# Minibinder design against a euryarchaeal amino acid-binding protein

The target is an amino acid-binding protein from Euryarchaeota.

Target sequence: MWREILSKFSRYPAQEKVVRLLIQKGFGVNSRGRICVDDFEIPHSQIAEHLGVDRRVVEETAKKIISDESLRIIFSNLRVIPFLREVAPHLGLGVIVIEAEDPQSPGIVSGVSSVIASRGISIRQVVSDDPYFSENPRLTIITDARISPEIIEEVKKVRGVKGVTLY

Starting binder sequence: SEERELLSELFELPYEIAGENPGEREVLAVTFANPPGEGESVAEQMIKDVIAVFDKPEVQAIMTPEQREEFRRLKERFERIRARKRQ

This is the structural model for those sequences.
């Protein structure tokens, strides 16, 4: 999936750097050929400076994305959501990070969320690391209440859970 | 149980501590991945996992005297619980 998108830039390593940044940050490209986050355009010079590439490379990459229908569809629909892991403890929210024995095994999210729901705690966010960008993808669950020791004990018993990190 | 009550009190310790820079706060993380040893409960192992984090010199150094004392009291209570189980 991401490999196929990045392969369209394999002959242009500097452009590939731009595309990787867009994917990892959730930055889109609007109909004017500008890199953006929702309605807010990001100056191409700032992207170029950050990546150590020429500004024209950034502009050419954005133009290539608009001109290719499959790329345009993807990058016109990328969205950013706040990842709450680091903020949640400061807001009194619960955070647990789960390491699976086999990250590709189904049922981890359902097993863990069932334990949490059985205790009457609402889940605010569930984020799974993308396996393309991580060798050891983790599952982060943000809850509306702090996680009790009993919940951690039960989550550790869910099939496929190797470890649980409490923040 | 005594272990679960102690573990609940350990969960009430502050996990937000001073950061490396002035004005920064860091959040302590505790990983519960260790299996219990022979004859130990899951709760007992979890208590050991929490204690290991708070025993780190860098964590001890930035705790307040009151926080260090509360932690010391909880550690002593854990040791008393373990001593009774060995009889």
């Amino acid at each position: 999936m991401w490999r196929e998108i990045l392969s369209k830039f394999s002959r242009y390593p500097a452009q590939e750097k731009v595309v990787r940044l867009l994917i990892q940050k959730g930055f889109g490209v609007n109909s004017r050929g500008r890199i953006c986050v929702d309605d807010f355009e990001i100056p191409h010079s700032q992207i170029a400076e950050h990546l150590g590439v020429d500004r024209r490379v950034v502009e050419e990459t954005a133009k290539k994305i608009i001109s290719d229908e499959s790329l345009r569809i993807i990058f016109s629909n990328l969205r950013v959501i706040p990842f709450l892991r680091e903020v949640a403890p400061h807001l009194g929210l619960g955070v647990i990070v789960i390491e699976a024995e086999d990250p590709q095994s189904p049922g981890i999210v359902s097993g863990v969320s069932s334990v949490i729901a059985s205790r009457g705690i609402s889940i605010r966010q569930v984020v799974s690391d993308d396996p393309y960008f991580s060798e050891n993808p983790r599952l982060t669950i943000i809850t509306d209440a702090r996680i009790s020791p009993e919940i951690i004990e039960e989550v550790k018993k869910v099939r496929g859970v190797k470890g649980v990190t409490l923040y | 149980s005594e272990e679960r009550e102690l573990l609940s009190e350990l969960f009430e310790l502050p996990y937000e501590i001073a950061g490396e820079n002035p004005g920064e706060r860091e959040v302590l993380a505790v990983t519960f991945a260790n299996p219990p040893g022979e004859g130990e409960s899951v709760a007992e192992q979890m208590i050991k996992d929490v204690i290991a984090v708070f025993d780190k010199p860098e964590v001890q150094a930035i705790m307040t005297p009151e926080q260090r004392e509360e932690f010391r009291r909880l550690k002593e209570r854990f040791e008393r619980i373990r001593a009774r189980k060995r009889q």

All structures here are computed rather than measured, so every effect on binding is a prediction.

## Round 1: Arg4→Glu/Leu28→Ile/Val30→Pro

Arg4→Glu/Leu28→Ile/Val30→Pro appears detrimental to predicted binding, and the variant has no reliable placement. Binder Arg4 forms a salt bridge with target Glu153, which a glutamate would repel. Strand residue Val30 pairs its backbone with target Leu166, and proline, lacking an amide hydrogen, may disrupt that pairing. Loop residue Leu28 only grazes the target. The starting design remains the running best.

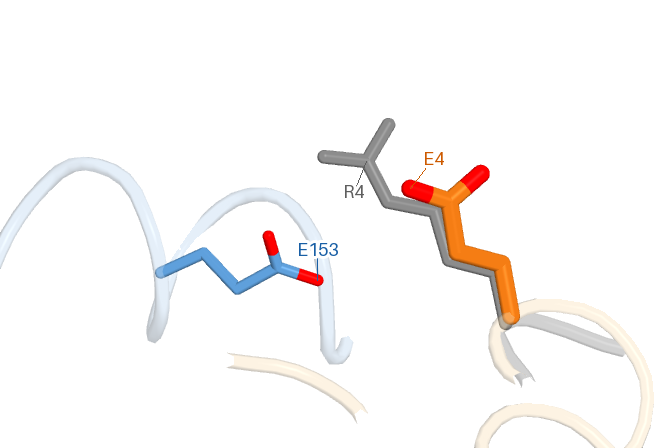
Arg4→Glu near target Glu153, overlaid on the earlier pose, with the old side chain gray, the new one orange and target residues blue. Here and below, any dashes link polar atoms that lie close in one sampled model; the text goes by what most predictions agree on, which may be fewer bonds.

## Round 2: Phe11→Leu/Glu16→Lys

Per the model, Phe11→Leu/Glu16→Lys probably leaves recognition of the target intact. In the binder's first helix, leucine keeps the phenylalanine's contacts with target Pro149 and Leu166 but loses Ser148 and Ile152. Lys16 gives up only a marginal contact with target His90. Keeping a sizable hydrophobic side chain at 11 may be enough here. Neither change is kept.

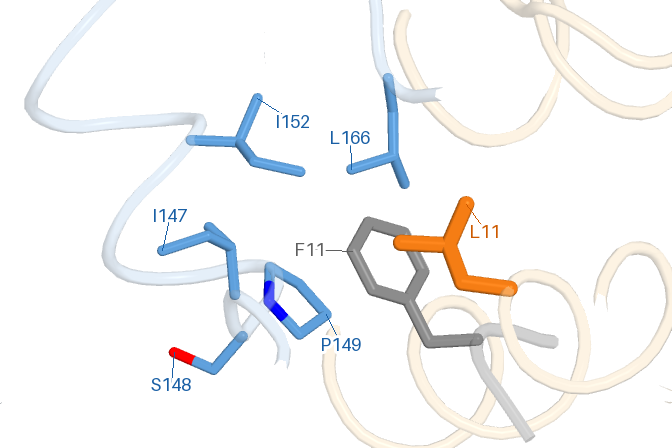
Phe11→Leu beside target Ile147, Ser148, Pro149, Ile152 and Leu166.

## Round 3: Ala43→Leu

In the Ala43→Leu variant, the predicted interaction with the target is preserved. The larger side chain, in the second helix, rests against target Glu153, while neighboring Val42 loses that contact, perhaps an even trade. Binder Arg4 also picks up a salt bridge to target Glu150, to no evident benefit. The running best stands.

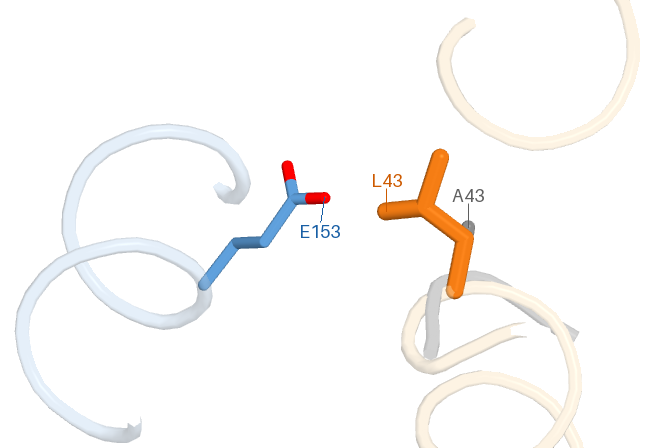
Ala43→Leu beside target Glu153.

## Round 4: Arg25→Ser/Val42→Glu

Arg25→Ser/Val42→Glu appears beneficial to predicted binding. The loop arginine only brushes target His90, whereas Ser25 hydrogen-bonds to target Glu86. Glu42 retains the valine's packing against target Glu153 and adds a salt bridge to Lys156. Elsewhere, binder Tyr15 gains a hydrogen bond to the target's Ile147 backbone, and binder Pro22 meets His90. Either new polar pairing could contribute, and both changes enter the running best.

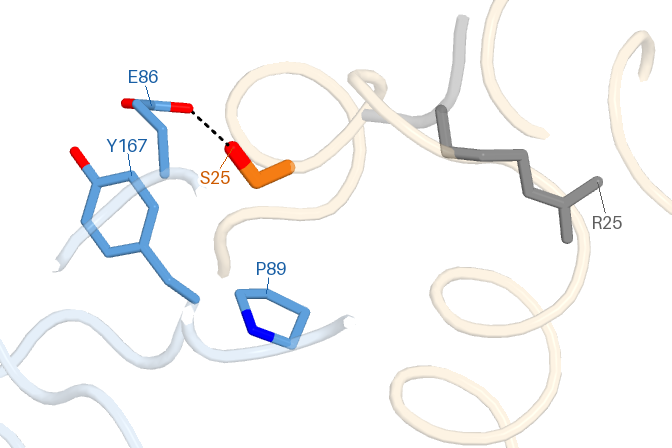
Arg25→Ser near target Glu86, Pro89 and Tyr167, with the old binder overlaid on the new pose.

## Round 5: Arg4→Glu/Leu7→Asp/Glu26→Asp

Per the model, Arg4→Glu/Leu7→Asp/Glu26→Asp probably impairs recognition severely, leaving the binder's position uncertain. In the running best, Arg4 pairs with target Glu150, Leu7 covers target Pro149, and loop residue Glu26 packs against and hydrogen-bonds to target Tyr167. Two new negative charges facing an acidic helix, one replacing a hydrophobic contact, plausibly hurt, as may the shorter reach of Asp26. The changes are dropped.

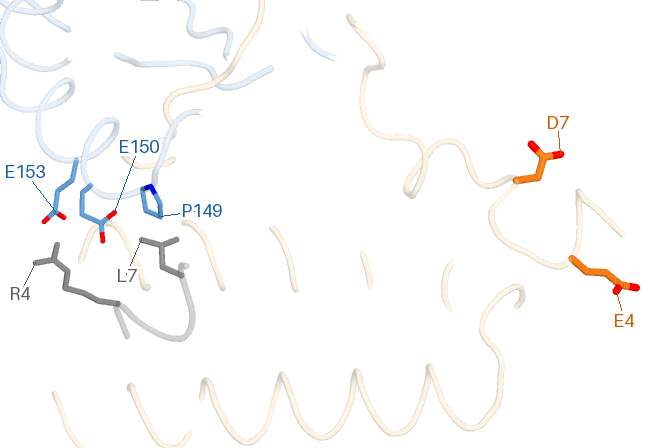
Arg4→Glu and Leu7→Asp near target Pro149, Glu150 and Glu153, overlaid on the earlier pose.

## Round 6: Ser8→Met/Tyr15→Leu/Leu28→Ile

In the Ser8→Met/Tyr15→Leu/Leu28→Ile variant, the modeled interaction is weakened. Leu15 still lies against target Arg146 but has no hydroxyl to bond to the Ile147 backbone, and Ile28 loses a faint contact with target Leu166. New packing of Met8 on target Pro149, and of binder Phe32 on Leu166, apparently does not compensate. The lost hydrogen bond is a likely cause, and the running best is unchanged.

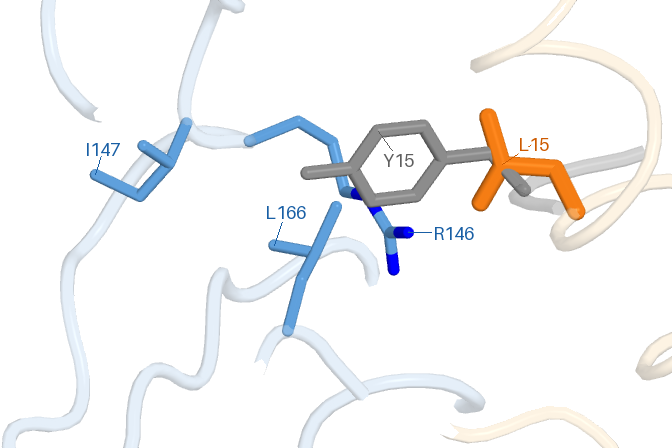
Tyr15→Leu beside target Arg146, Ile147 and Leu166.

## Round 7: Pro22→Met/Ala29→Val/Thr31→Asp

Pro22→Met/Ala29→Val/Thr31→Asp appears strongly detrimental to predicted binding, with no dependable pose. Beforehand, Pro22 touches target His90, Ala29 sits against target Tyr167, and strand residue Thr31 hydrogen-bonds to target Thr165. Losing proline may loosen the loop, and a branched valine may crowd Tyr167, but the three effects cannot be separated. None is kept.

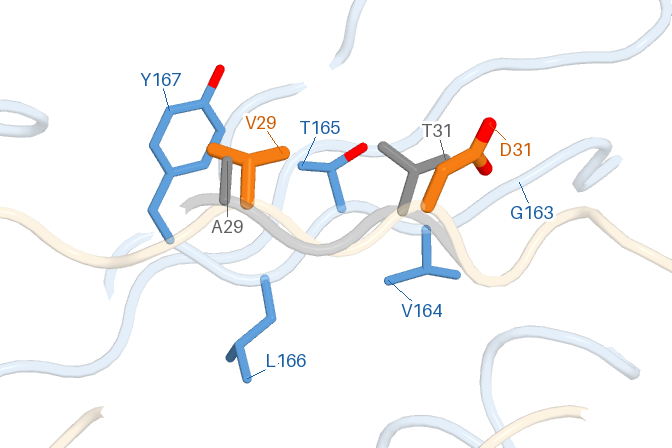
Ala29→Val and Thr31→Asp along target Gly163 to Tyr167, overlaid on the earlier pose.

## Round 8: Ala33→Tyr

Per the model, Ala33→Tyr probably impairs recognition of the target. The alanine, just past the binder's strand, lightly touches target Lys162 and Gly163. With tyrosine, the binder cannot be placed with confidence, and those sparse contacts do not explain why. The running best keeps Ala33.

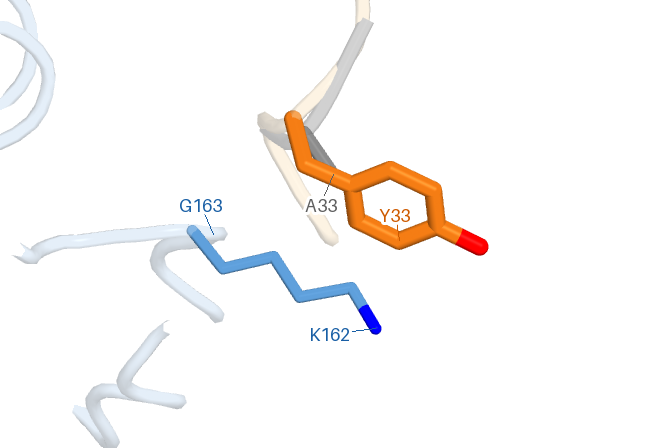
Ala33→Tyr near target Lys162 and Gly163.

## Round 9: Glu26→Ser/Ala29→Ile/Phe32→Lys

In the Glu26→Ser/Ala29→Ile/Phe32→Lys variant, the predicted interaction is greatly weakened, and no trustworthy pose emerges. Phe32 packs against target Ile152 and Lys156 while its backbone pairs with Val164. Lysine would put a charge beside a hydrophobic residue and a like charge. The other two changes alter residues that contact target Tyr167, so any of the three could be responsible. All are discarded.

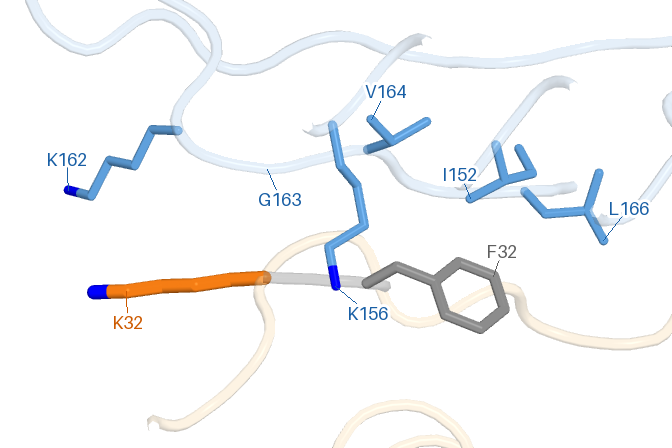
Phe32→Lys near target Ile152, Lys156, Lys162, Gly163, Val164 and Leu166, overlaid on the earlier pose.

## Round 10: Leu7→Val/Glu26→Asp

Leu7→Val/Glu26→Asp appears highly detrimental to predicted binding, again without a settled pose. Each change preserves chemical character but shortens the side chain. Val7 may fall short of target Pro149, and Asp26 of target Tyr167, suggesting that reach matters at one or both sites. The running best stays.

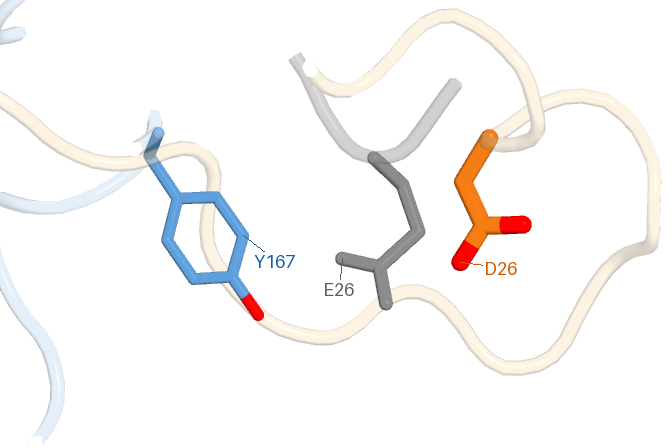
Glu26→Asp near target Tyr167, overlaid on the earlier pose.

## Round 11: Pro14→Tyr

Per the model, Pro14→Tyr probably enhances recognition by a large margin. The proline in the first helix makes no lasting target contact. Tyrosine packs against target Leu166 and Tyr167 and hydrogen-bonds to the Tyr167 backbone, and removing proline may also regularize the helix. Binder Gly19 gains a backbone hydrogen bond to target His90 and Ser25 meets Tyr167, while Pro22 leaves His90. This single change is carried forward.

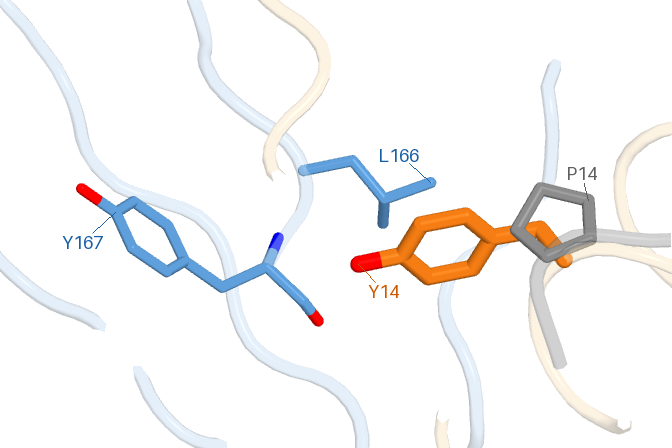
Pro14→Tyr beside target Leu166 and Tyr167.

## Round 12: Phe11→Ala/Ala18→Ile/Phe32→Met

In the Phe11→Ala/Ala18→Ile/Phe32→Met variant, the computed interaction is sharply weakened. Phe11 spans target Ile147, Ser148, Pro149, Ile152 and Leu166, whereas alanine reaches only Pro149. Met32 keeps the backbone pairing but trades Ile152 for Leu166, and helix residue Ile18 adds target Tyr167 to its Pro89 contact. Binder Tyr14 loses its hydrogen bond and Arg4 its bridge to target Glu150. Stripping the hydrophobic patch of both rings probably explains much of the decline, and the variant is set aside.

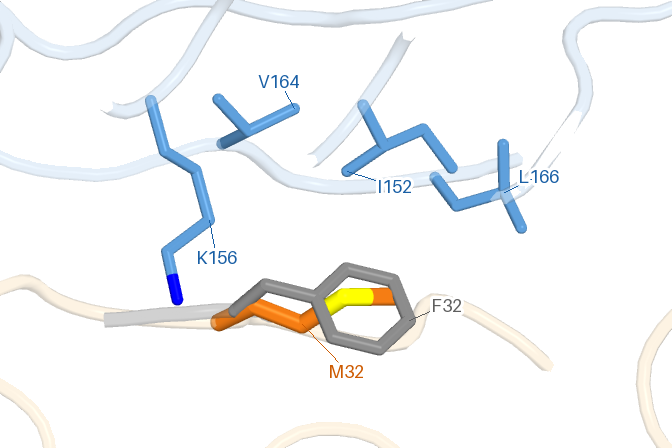
Phe32→Met beside target Ile152, Lys156, Val164 and Leu166.

## Round 13: Ser8→Thr/Thr31→Asp/Ala33→Tyr

Ser8→Thr/Thr31→Asp/Ala33→Tyr appears beneficial to predicted binding. Thr8, like the serine, only skims target Pro149, and Asp31 preserves the hydrogen bond to target Thr165. Tyr33 now packs against target Glu99 and Gly163 and hydrogen-bonds to Glu99, while binder Phe32 gains target Leu166. Since Ala33→Tyr alone fared worse in round 8, its value seems to depend on context, perhaps on Tyr14 or Asp31. All three changes join the running best.

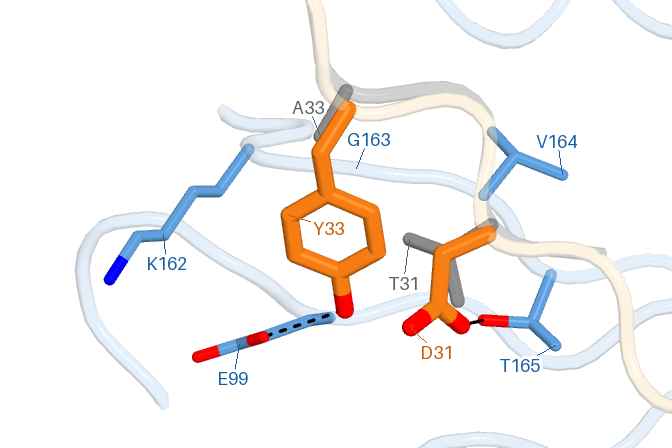
Ala33→Tyr and Thr31→Asp beside target Glu99 and Lys162 to Thr165.

## Round 14: Phe32→Tyr/Tyr33→Phe

Per the model, Phe32→Tyr/Tyr33→Phe probably impairs recognition. Tyr32 keeps the same contacts but brings a hydroxyl toward hydrophobic target Ile152 and Leu166. Phe33 still packs, now also on target Lys162, but cannot hydrogen-bond to Glu99. The hydroxyl seems better placed at 33 than at 32, and the swap is not kept.

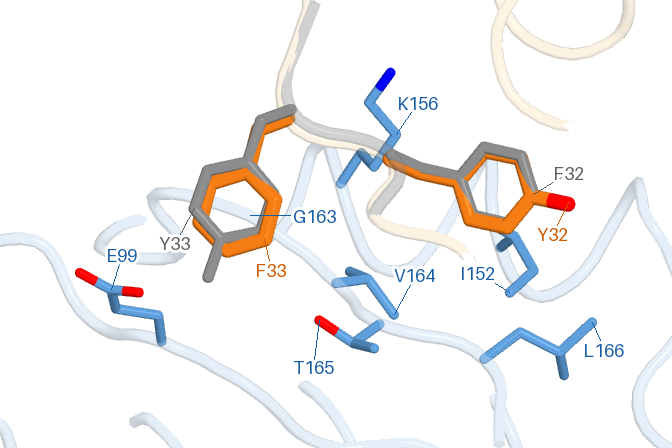
Phe32→Tyr and Tyr33→Phe near target Glu99, Ile152, Lys156 and Gly163 to Leu166.

## Round 15: Phe11→Tyr/Ser25→Arg/Glu42→Pro

In the Phe11→Tyr/Ser25→Arg/Glu42→Pro variant, the predicted interaction is much weakened. Tyr11 loses target Ile147. Arg25 forms a salt bridge with target Glu86 but approaches like-charged Arg85, which loses its bridge to binder Glu26. Pro42 forfeits the bridge to target Lys156 and may distort the second helix. Binder Ala18 and Gly19 also release target Pro89 and His90, which Pro22 contacts instead. With losses so widespread, no single cause stands out, and the running best is retained.

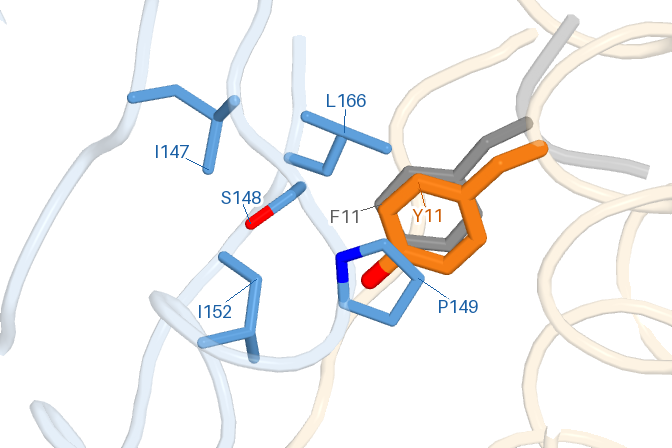
Phe11→Tyr beside target Ile147, Ser148, Pro149, Ile152 and Leu166.

## What the target wants from a binder

The best design comes from round 13 and carries Ser8→Thr/Pro14→Tyr/Arg25→Ser/Thr31→Asp/Ala33→Tyr/Val42→Glu. It is predicted to bind far better than the start, with a confidently modeled interface.

Final binder sequence: SEERELLTELFELYYEIAGENPGESEVLAVDFYNPPGEGESEAEQMIKDVIAVFDKPEVQAIMTPEQREEFRRLKERFERIRARKRQ

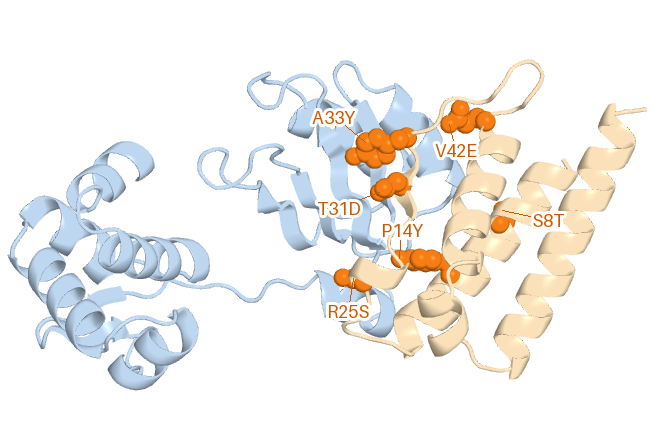
The final complex, with the target pale blue, the binder pale orange and side chains that differ from the start as orange spheres.

The predictions favor a binder strand whose Val30 and Phe32 backbones pair with target Leu166 and Val164. Beside it, sizable hydrophobic side chains (Leu7, Phe11, Phe32 and Met46) cover target Pro149, Ile152 and Leu166. Binder tyrosines combine packing with hydrogen bonds: Tyr14, the clearest single gain, at target Tyr167, Tyr15 at the Ile147 backbone and, in the right context, Tyr33 at Glu99.

Around these, the models favor complementary polar groups: binder Arg4 facing target Glu150 and Glu153, Glu26 facing Arg85, Glu42 facing Lys156, and Ser25 facing Glu86. Position 31 accepts threonine or aspartate opposite target Thr165.

The predictions disfavor acids at binder positions 4 and 7, shorter side chains at 7 or 26, alanine at 11, branched residues at 29, polar groups at 32, and proline at 30 or 42. These cautions come from combined changes, so each is an inference.